Biochemist: The target is glutathione synthase from Chryseobacterium.

Target sequence: MLNRNFTKAEFILNNENQYQLEFSIKEIGQGSNLTVERKNENGEYETIQAMITRLNDQIFIKWSEPFDGRLIFEK

Starting minibinder: SNVTIEEAERLLEEVFRIKREVKKASPFLIFALYNARKMLEEAKAKGASAKRKRALYENIKRLRVVFLRKREEENQ

Predicted structure:
């Protein structure tokens, strides 16, 4: 299992008023075993059910607001 | 803090410079960058509240972070 940390600064607002991250499949794999974790106020990670979509060679992670967190994944 | 249109323009110019060094940016990311330029031009022409100027600046800062990440990934 690999992880990839991200910050709220990496989210871009899309045309549906959702905040999204994007990662290439080359970087994180096909996304079949992708877990999204949000860092809470105590510095602890909790799993959330973010919307995950794929288009071409990109995977998008969408949420109602930016947050600090990490991806847990397998290539 | 209060953000000026000039500060946002300088930051956006920096993001376009970084974008030129990135070979593969998603169509979404490219659209978001050009949309930010359109919004800045509208704010410059029609004026904008302090809140709107700050939101625009924050959006441009986010684009900078993402384009810098893309450039770094391509250089590895």
């Amino acid at each position: 299992m690999l992880n990839r940390n991200f910050t709220k600064a990496e989210f871009i607002l899309n045309n549906e008023n959702q905040y999204q991250l994007e990662f290439s499949i080359k970087e994180i794999g096909q996304g079949s075993n992708l877990t999204v974790e949000r860092k809470n106020e105590n510095g602890e990670y909790e799993t959330i059910q973010a919307m995950i979509t794929r288009l071409n060679d990109q995977i998008f992670i969408k949420w109602s607001e930016p947050f600090d967190g990490r991806l847990i994944f397998e290539k | 803090s209060n953000v000026t249109i000039e500060e946002a323009e300088r930051l956006l110019e920096e993001v376009f410079r970084i974008k030129r060094e990135v070979k593969k940016a998603s169509p979404f990311l490219i659209f978001a960058l050009y949309n930010a330029r359109k919004m800045l031009e509208e704010a410059k022409a029609k004026g904008a509240s302090a809140k709107r100027k700050r939101a625009l600046y924050e959006n441009i800062k986010r684009l900078r972070v993402v384009f810098l990440r893309k450039r770094e990934e391509e250089n590895q």

Structural biologist: All structures and outcomes here are computed predictions, with no binding measurements behind them.

Biochemist: The first round makes L63Q+R69E in the binder's helix 3. What happens?

Structural biologist: L63 rests against target I12. R69 forms salt bridges with target E10 and E27 and hydrogen-bonds to the backbone of E22, though it lies near the positive R4. The variant scores far below the baseline, our starting design, with no reliable placement on the target. Glutamate may repel those acids, but the substitutions' effects cannot be separated.

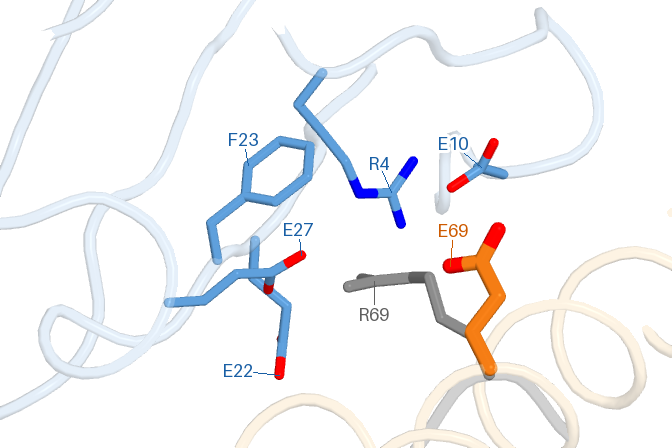
R69E overlaid on the earlier pose near target E10 and E27, with the old side chain gray, the new orange and target residues blue. Dashes in these pictures mark polar contacts in a single prediction; only those that persist from model to model count as bonds in the text.

Biochemist: What about S26K+R69Y?

Structural biologist: S26, in a binder loop, hydrogen-bonds to target E22, whose backbone R69 also holds. This pair scores far below the baseline, and its docking is uncertain. Tyrosine cannot form arginine's salt bridges, and lysine may be too long for serine's place.

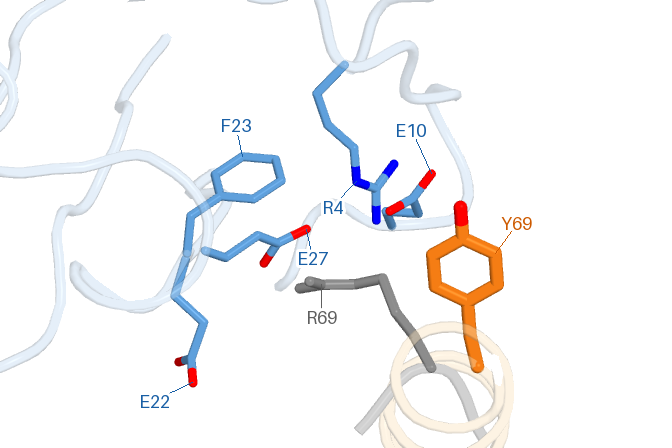
R69Y overlaid on the earlier pose near target E10, E22 and E27.

Biochemist: And F31V+R62Q?

Structural biologist: F31 in helix 2 grazes target N15. R62 in helix 3 hydrogen-bonds to the target backbone at K8 and F11 and leans on P66. The score falls far below the baseline, and no convincing complex emerges. Glutamine's shorter reach may cost those backbone bonds.

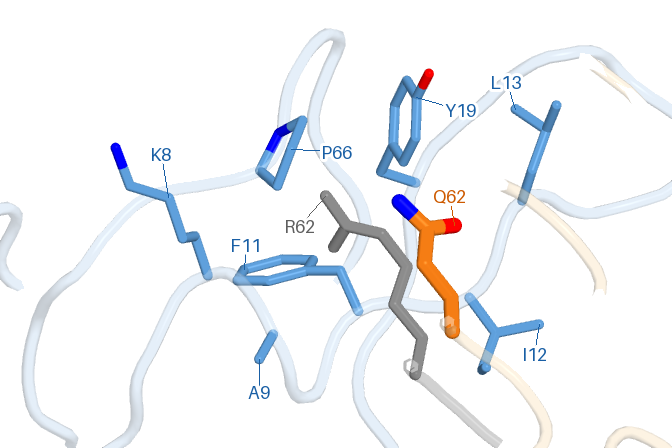
R62Q beside target K8, F11 and P66.

Biochemist: How does L29A+K70R fare?

Structural biologist: Both positions meet target E22: L29 lightly from helix 2, and K70 from helix 3 through packing and a salt bridge. The design scores far below the baseline, without a dependable pose. Arginine keeps the charge, so altered shape at either position may matter.

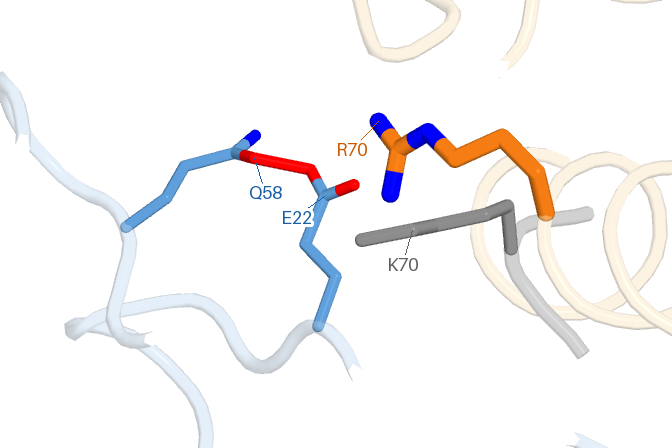
K70R beside target E22 and Q58.

Biochemist: What does K19A+F31T do?

Structural biologist: K19 in helix 1 has no lasting target contact, and F31 only brushes target N15. The variant scores about level with the baseline and is not kept. Neither new residue holds a contact, and binder R69 loses its bond to target E22's backbone. The phenylalanine seems dispensable, which casts suspicion on R62Q earlier.

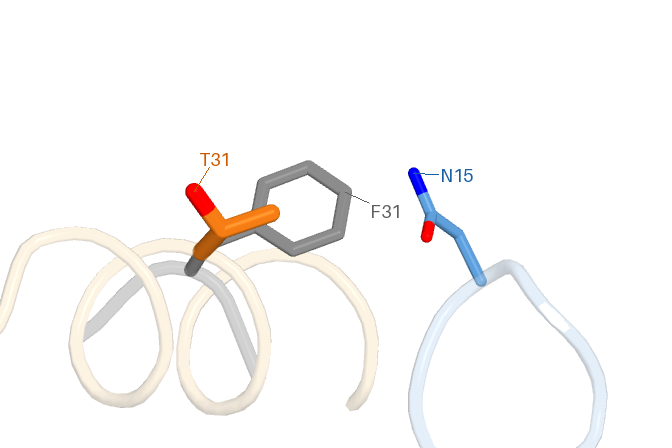
F31T beside target N15.

Biochemist: What about R69Y alone?

Structural biologist: It replaces the arginine bridging target E10 and E27, and scores far below the baseline. Tyrosine hydrogen-bonds to target R4 and E27 and lies against R4. These contacts apparently cannot replace a positive charge beside two acids.

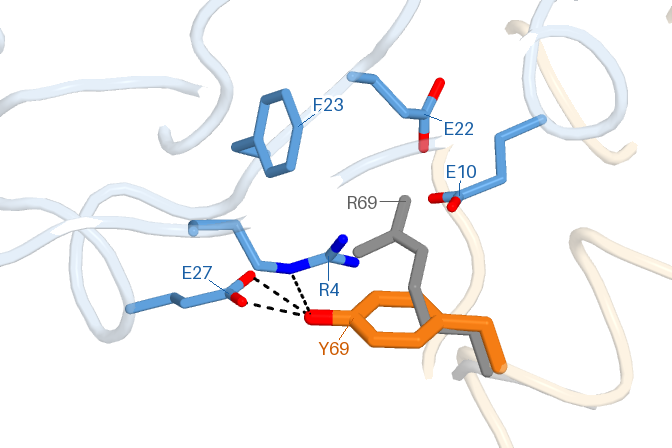
R69Y among target R4, E10 and E27.

Biochemist: And K24E?

Structural biologist: This binder loop lysine has no regular partner on the target. The substitution scores above the baseline and is carried forward. Glutamate just reaches target K26, so swapping repulsion for attraction is a plausible explanation.

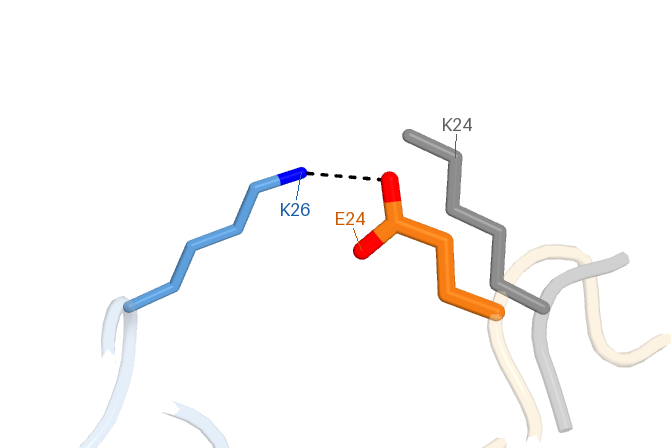
K24E beside target K26.

Biochemist: How does F28Q compare with that new baseline?

Structural biologist: F28, in helix 2, nestles against target I12, N14 and Q20. Its replacement scores far below. Glutamine touches target F60 instead, binder L29 loses its packing against target E22, and binder R69 rearranges its contacts. A flexible polar side chain probably covers this patch less well than a broad hydrophobic ring.

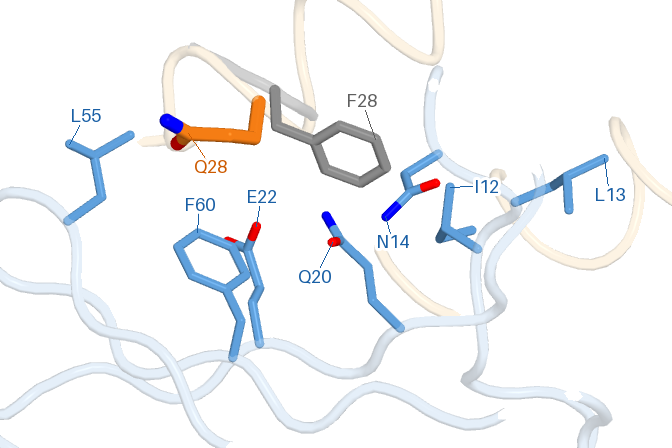
F28Q among target I12, N14, Q20 and F60.

Biochemist: What comes of A32S+N35E?

Structural biologist: Both sit in helix 2, where A32 skims target I12 and N35 makes no persistent contact. Together they score above the baseline, and both are kept. Their own contacts stay much the same. Binder F28 gains packing against target F60, while L29's packing with target E22 and K70's hydrogen bond to target Q58 disappear. The helix may settle differently, but the contacts offer no clear explanation.

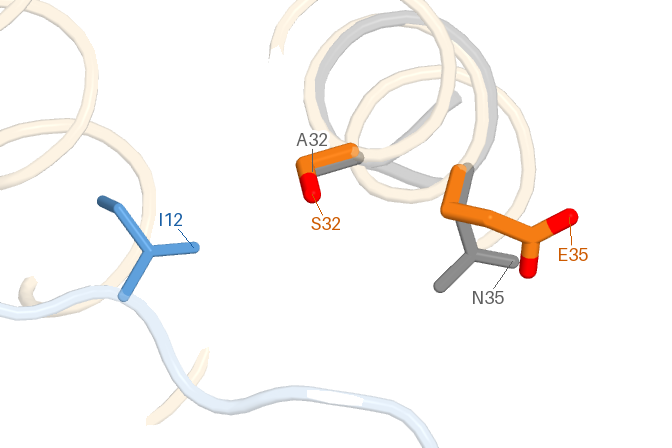
A32S+N35E with target I12.

Biochemist: And F28H+R62I?

Structural biologist: F28 now covers target I12, N14, Q20 and F60, while R62 holds the target backbone at K8 and F11. The pair lands far below the baseline, with no trustworthy pose. Isoleucine's side chain cannot donate hydrogen bonds, and histidine is smaller and more polar than phenylalanine; either could hurt.

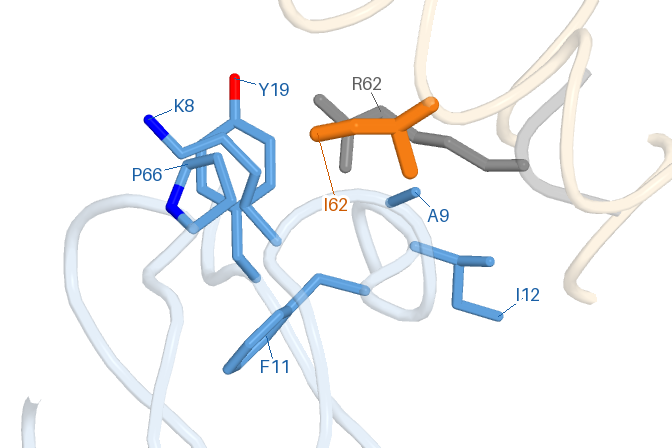
R62I beside target K8, F11 and P66.

Biochemist: What about F28Y+E73P?

Structural biologist: F28 occupies that same patch, and E73 in helix 3 pairs with target R4 while lying near the like-charged E27. This scores below the baseline. Tyrosine shifts to target E22, L55, Q58 and F60 and hydrogen-bonds to N56, while proline holds no contact. Binder K70 switches its salt bridge from target E22 to E27. The hydroxyl may redirect the ring, or proline may disturb the helix.

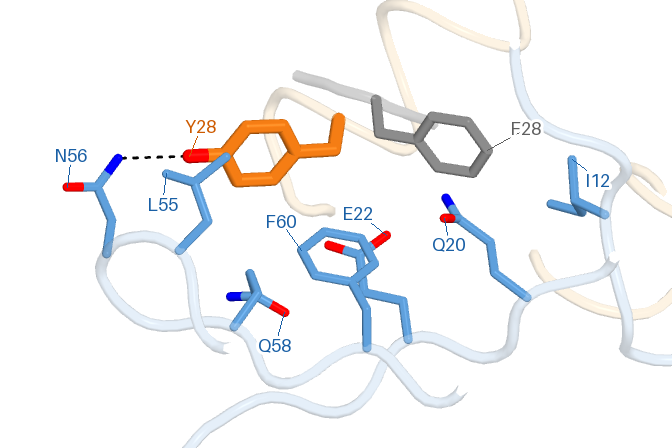
F28Y among target E22, L55, N56, Q58 and F60.

Biochemist: What does R62D do by itself?

Structural biologist: It removes the arginine contacting target K8, F11 and P66. The score drops far below the baseline, and the binder's placement is unresolved. Aspartate is short and negative, so it presumably cannot engage backbone carbonyls as arginine does.

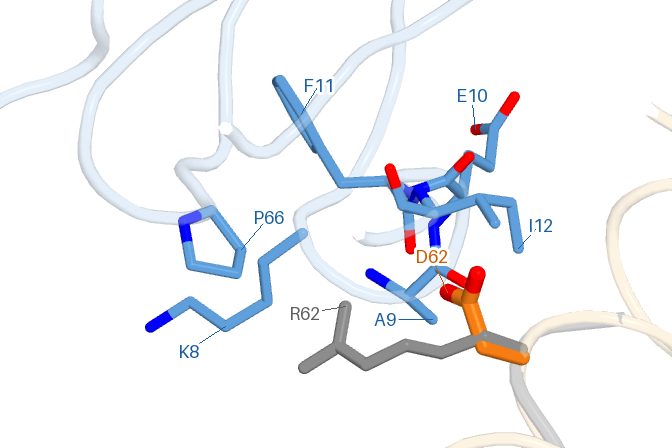
R62D overlaid on the earlier pose near target K8, F11 and P66.

Biochemist: And R62W+E73Y?

Structural biologist: R62 supplies those backbone bonds, and E73 the salt bridge to target R4. The variant scores far below the baseline and finds no definite pose. Aromatic bulk seems a poor replacement for at least one of these charged residues.

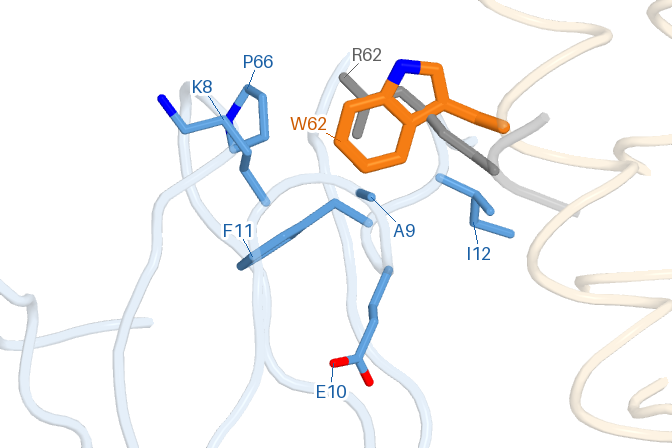
R62W beside target K8, F11 and P66.

Biochemist: How does the round with S26R+F31N go?

Structural biologist: S26 hydrogen-bonds to target E22 and sits against Q58, while F31 grazes target N15. The result is far below the baseline, with uncertain docking. Since position 31 tolerates threonine, crowding by arginine at 26 is the likelier cause, though it is not isolated.

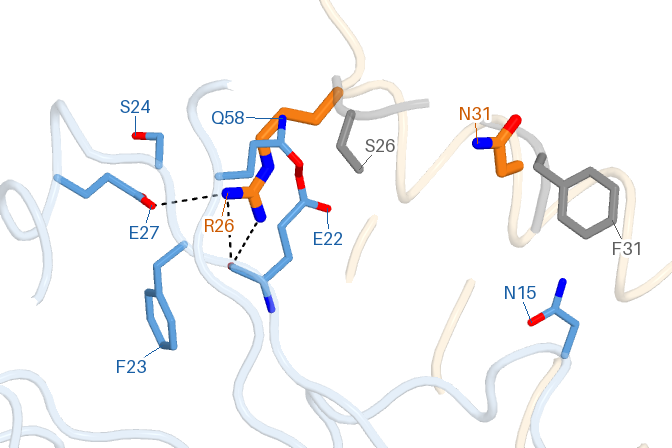
S26R+F31N with target N15, E22 and Q58.

Biochemist: What about A25V+Y34E?

Structural biologist: Neither A25 in the loop nor Y34 in helix 2 consistently touches the target. This design scores above the baseline and replaces it. The new residues also stay clear, but binder L29 regains packing against target E22. The benefit may be indirect, and neither substitution can take sole credit.

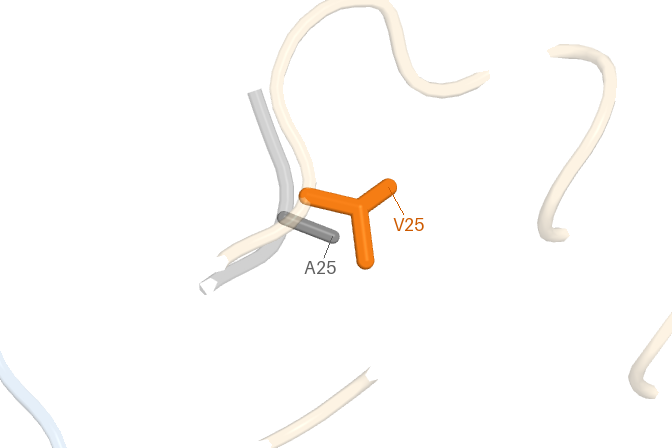
A25V, with no target residue close enough to draw.

Biochemist: And V66E+K70R?

Structural biologist: V66 in helix 3 fits against target E10 and I12, and K70 pairs with target E22. The combination scores far below the baseline, leaving no credible pose. An acid beside target E10 probably causes repulsion, although K70R also appears in an earlier large loss.

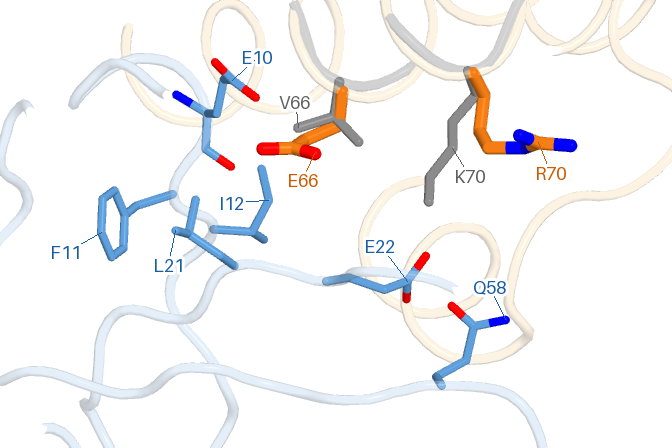
V66E+K70R overlaid on the earlier pose near target E10, I12 and E22.

Biochemist: What happens with R62S+V65M?

Structural biologist: R62 reaches target K8, F11 and P66, and V65, a turn along helix 3, rests on target A9 and E10. The score is far below the baseline. Methionine keeps valine's partners, whereas serine only bonds to target A9's backbone, so losing arginine is the likelier cause.

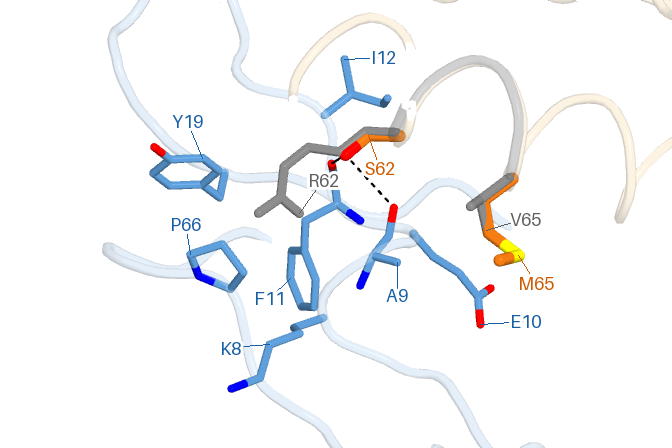
R62S+V65M among target K8, A9, E10, F11 and P66.

Biochemist: And L63F+R69K?

Structural biologist: L63 touches target I12. In this baseline R69 lies against target R4, without its earlier salt bridges. The variant scores roughly even with the baseline, which stays. Phenylalanine keeps the I12 contact, while lysine packs and forms a salt bridge with target E10 and hydrogen-bonds to N5's backbone. Binder K70 adds packing against target E22. Preserving hydrophobicity at 63 and positive charge at 69 may be enough.

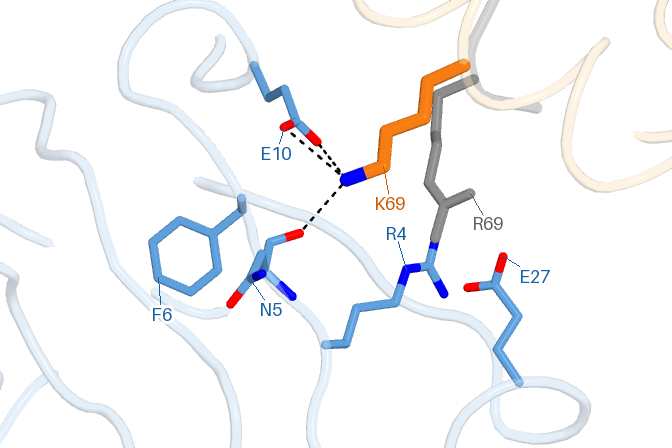
R69K beside target R4, N5 and E10.

Biochemist: Which design is best overall?

Structural biologist: The one carrying K24E+A25V+A32S+Y34E+N35E. It scores far above the start and has a confidently predicted interface.

Its sequence: SNVTIEEAERLLEEVFRIKREVKEVSPFLIFSLEEARKMLEEAKAKGASAKRKRALYENIKRLRVVFLRKREEENQ

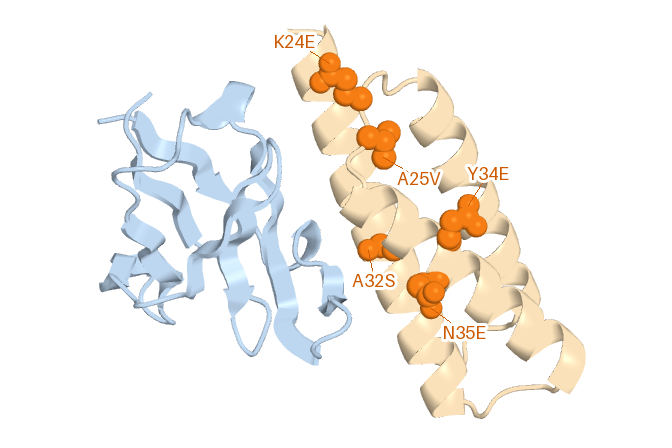
The final complex, with the target pale blue, the binder pale orange and side chains that differ from the start as orange spheres.

Biochemist: So what does this target want from a binder?

Structural biologist: The predictions favor keeping the central contacts and adjusting their surroundings. Single substitutions give the clearest support for three binder positions: phenylalanine at 28 over target I12, N14, Q20 and F60; arginine at 62, reaching the target backbone at K8 and F11; and arginine at 69, where the similarly positive lysine is also tolerated alongside L63F.

Paired substitutions suggest, less firmly, hydrophobic residues at binder 63, 65 and 66 against target A9, E10 and I12, and keeping the binder's small polar S26, nonpolar L29 and positive K70 around target E22. Binder glutamates at 24 and 73 form modelled salt bridges with target K26 and R4, respectively.

The predictions disfavor a more polar residue at 28, any tried replacement at 62, and loss of positive charge at 69. Long positive side chains at 26, an acid at 66, arginine at 70 and proline at 73 are also suspect, though each appears only with a second substitution.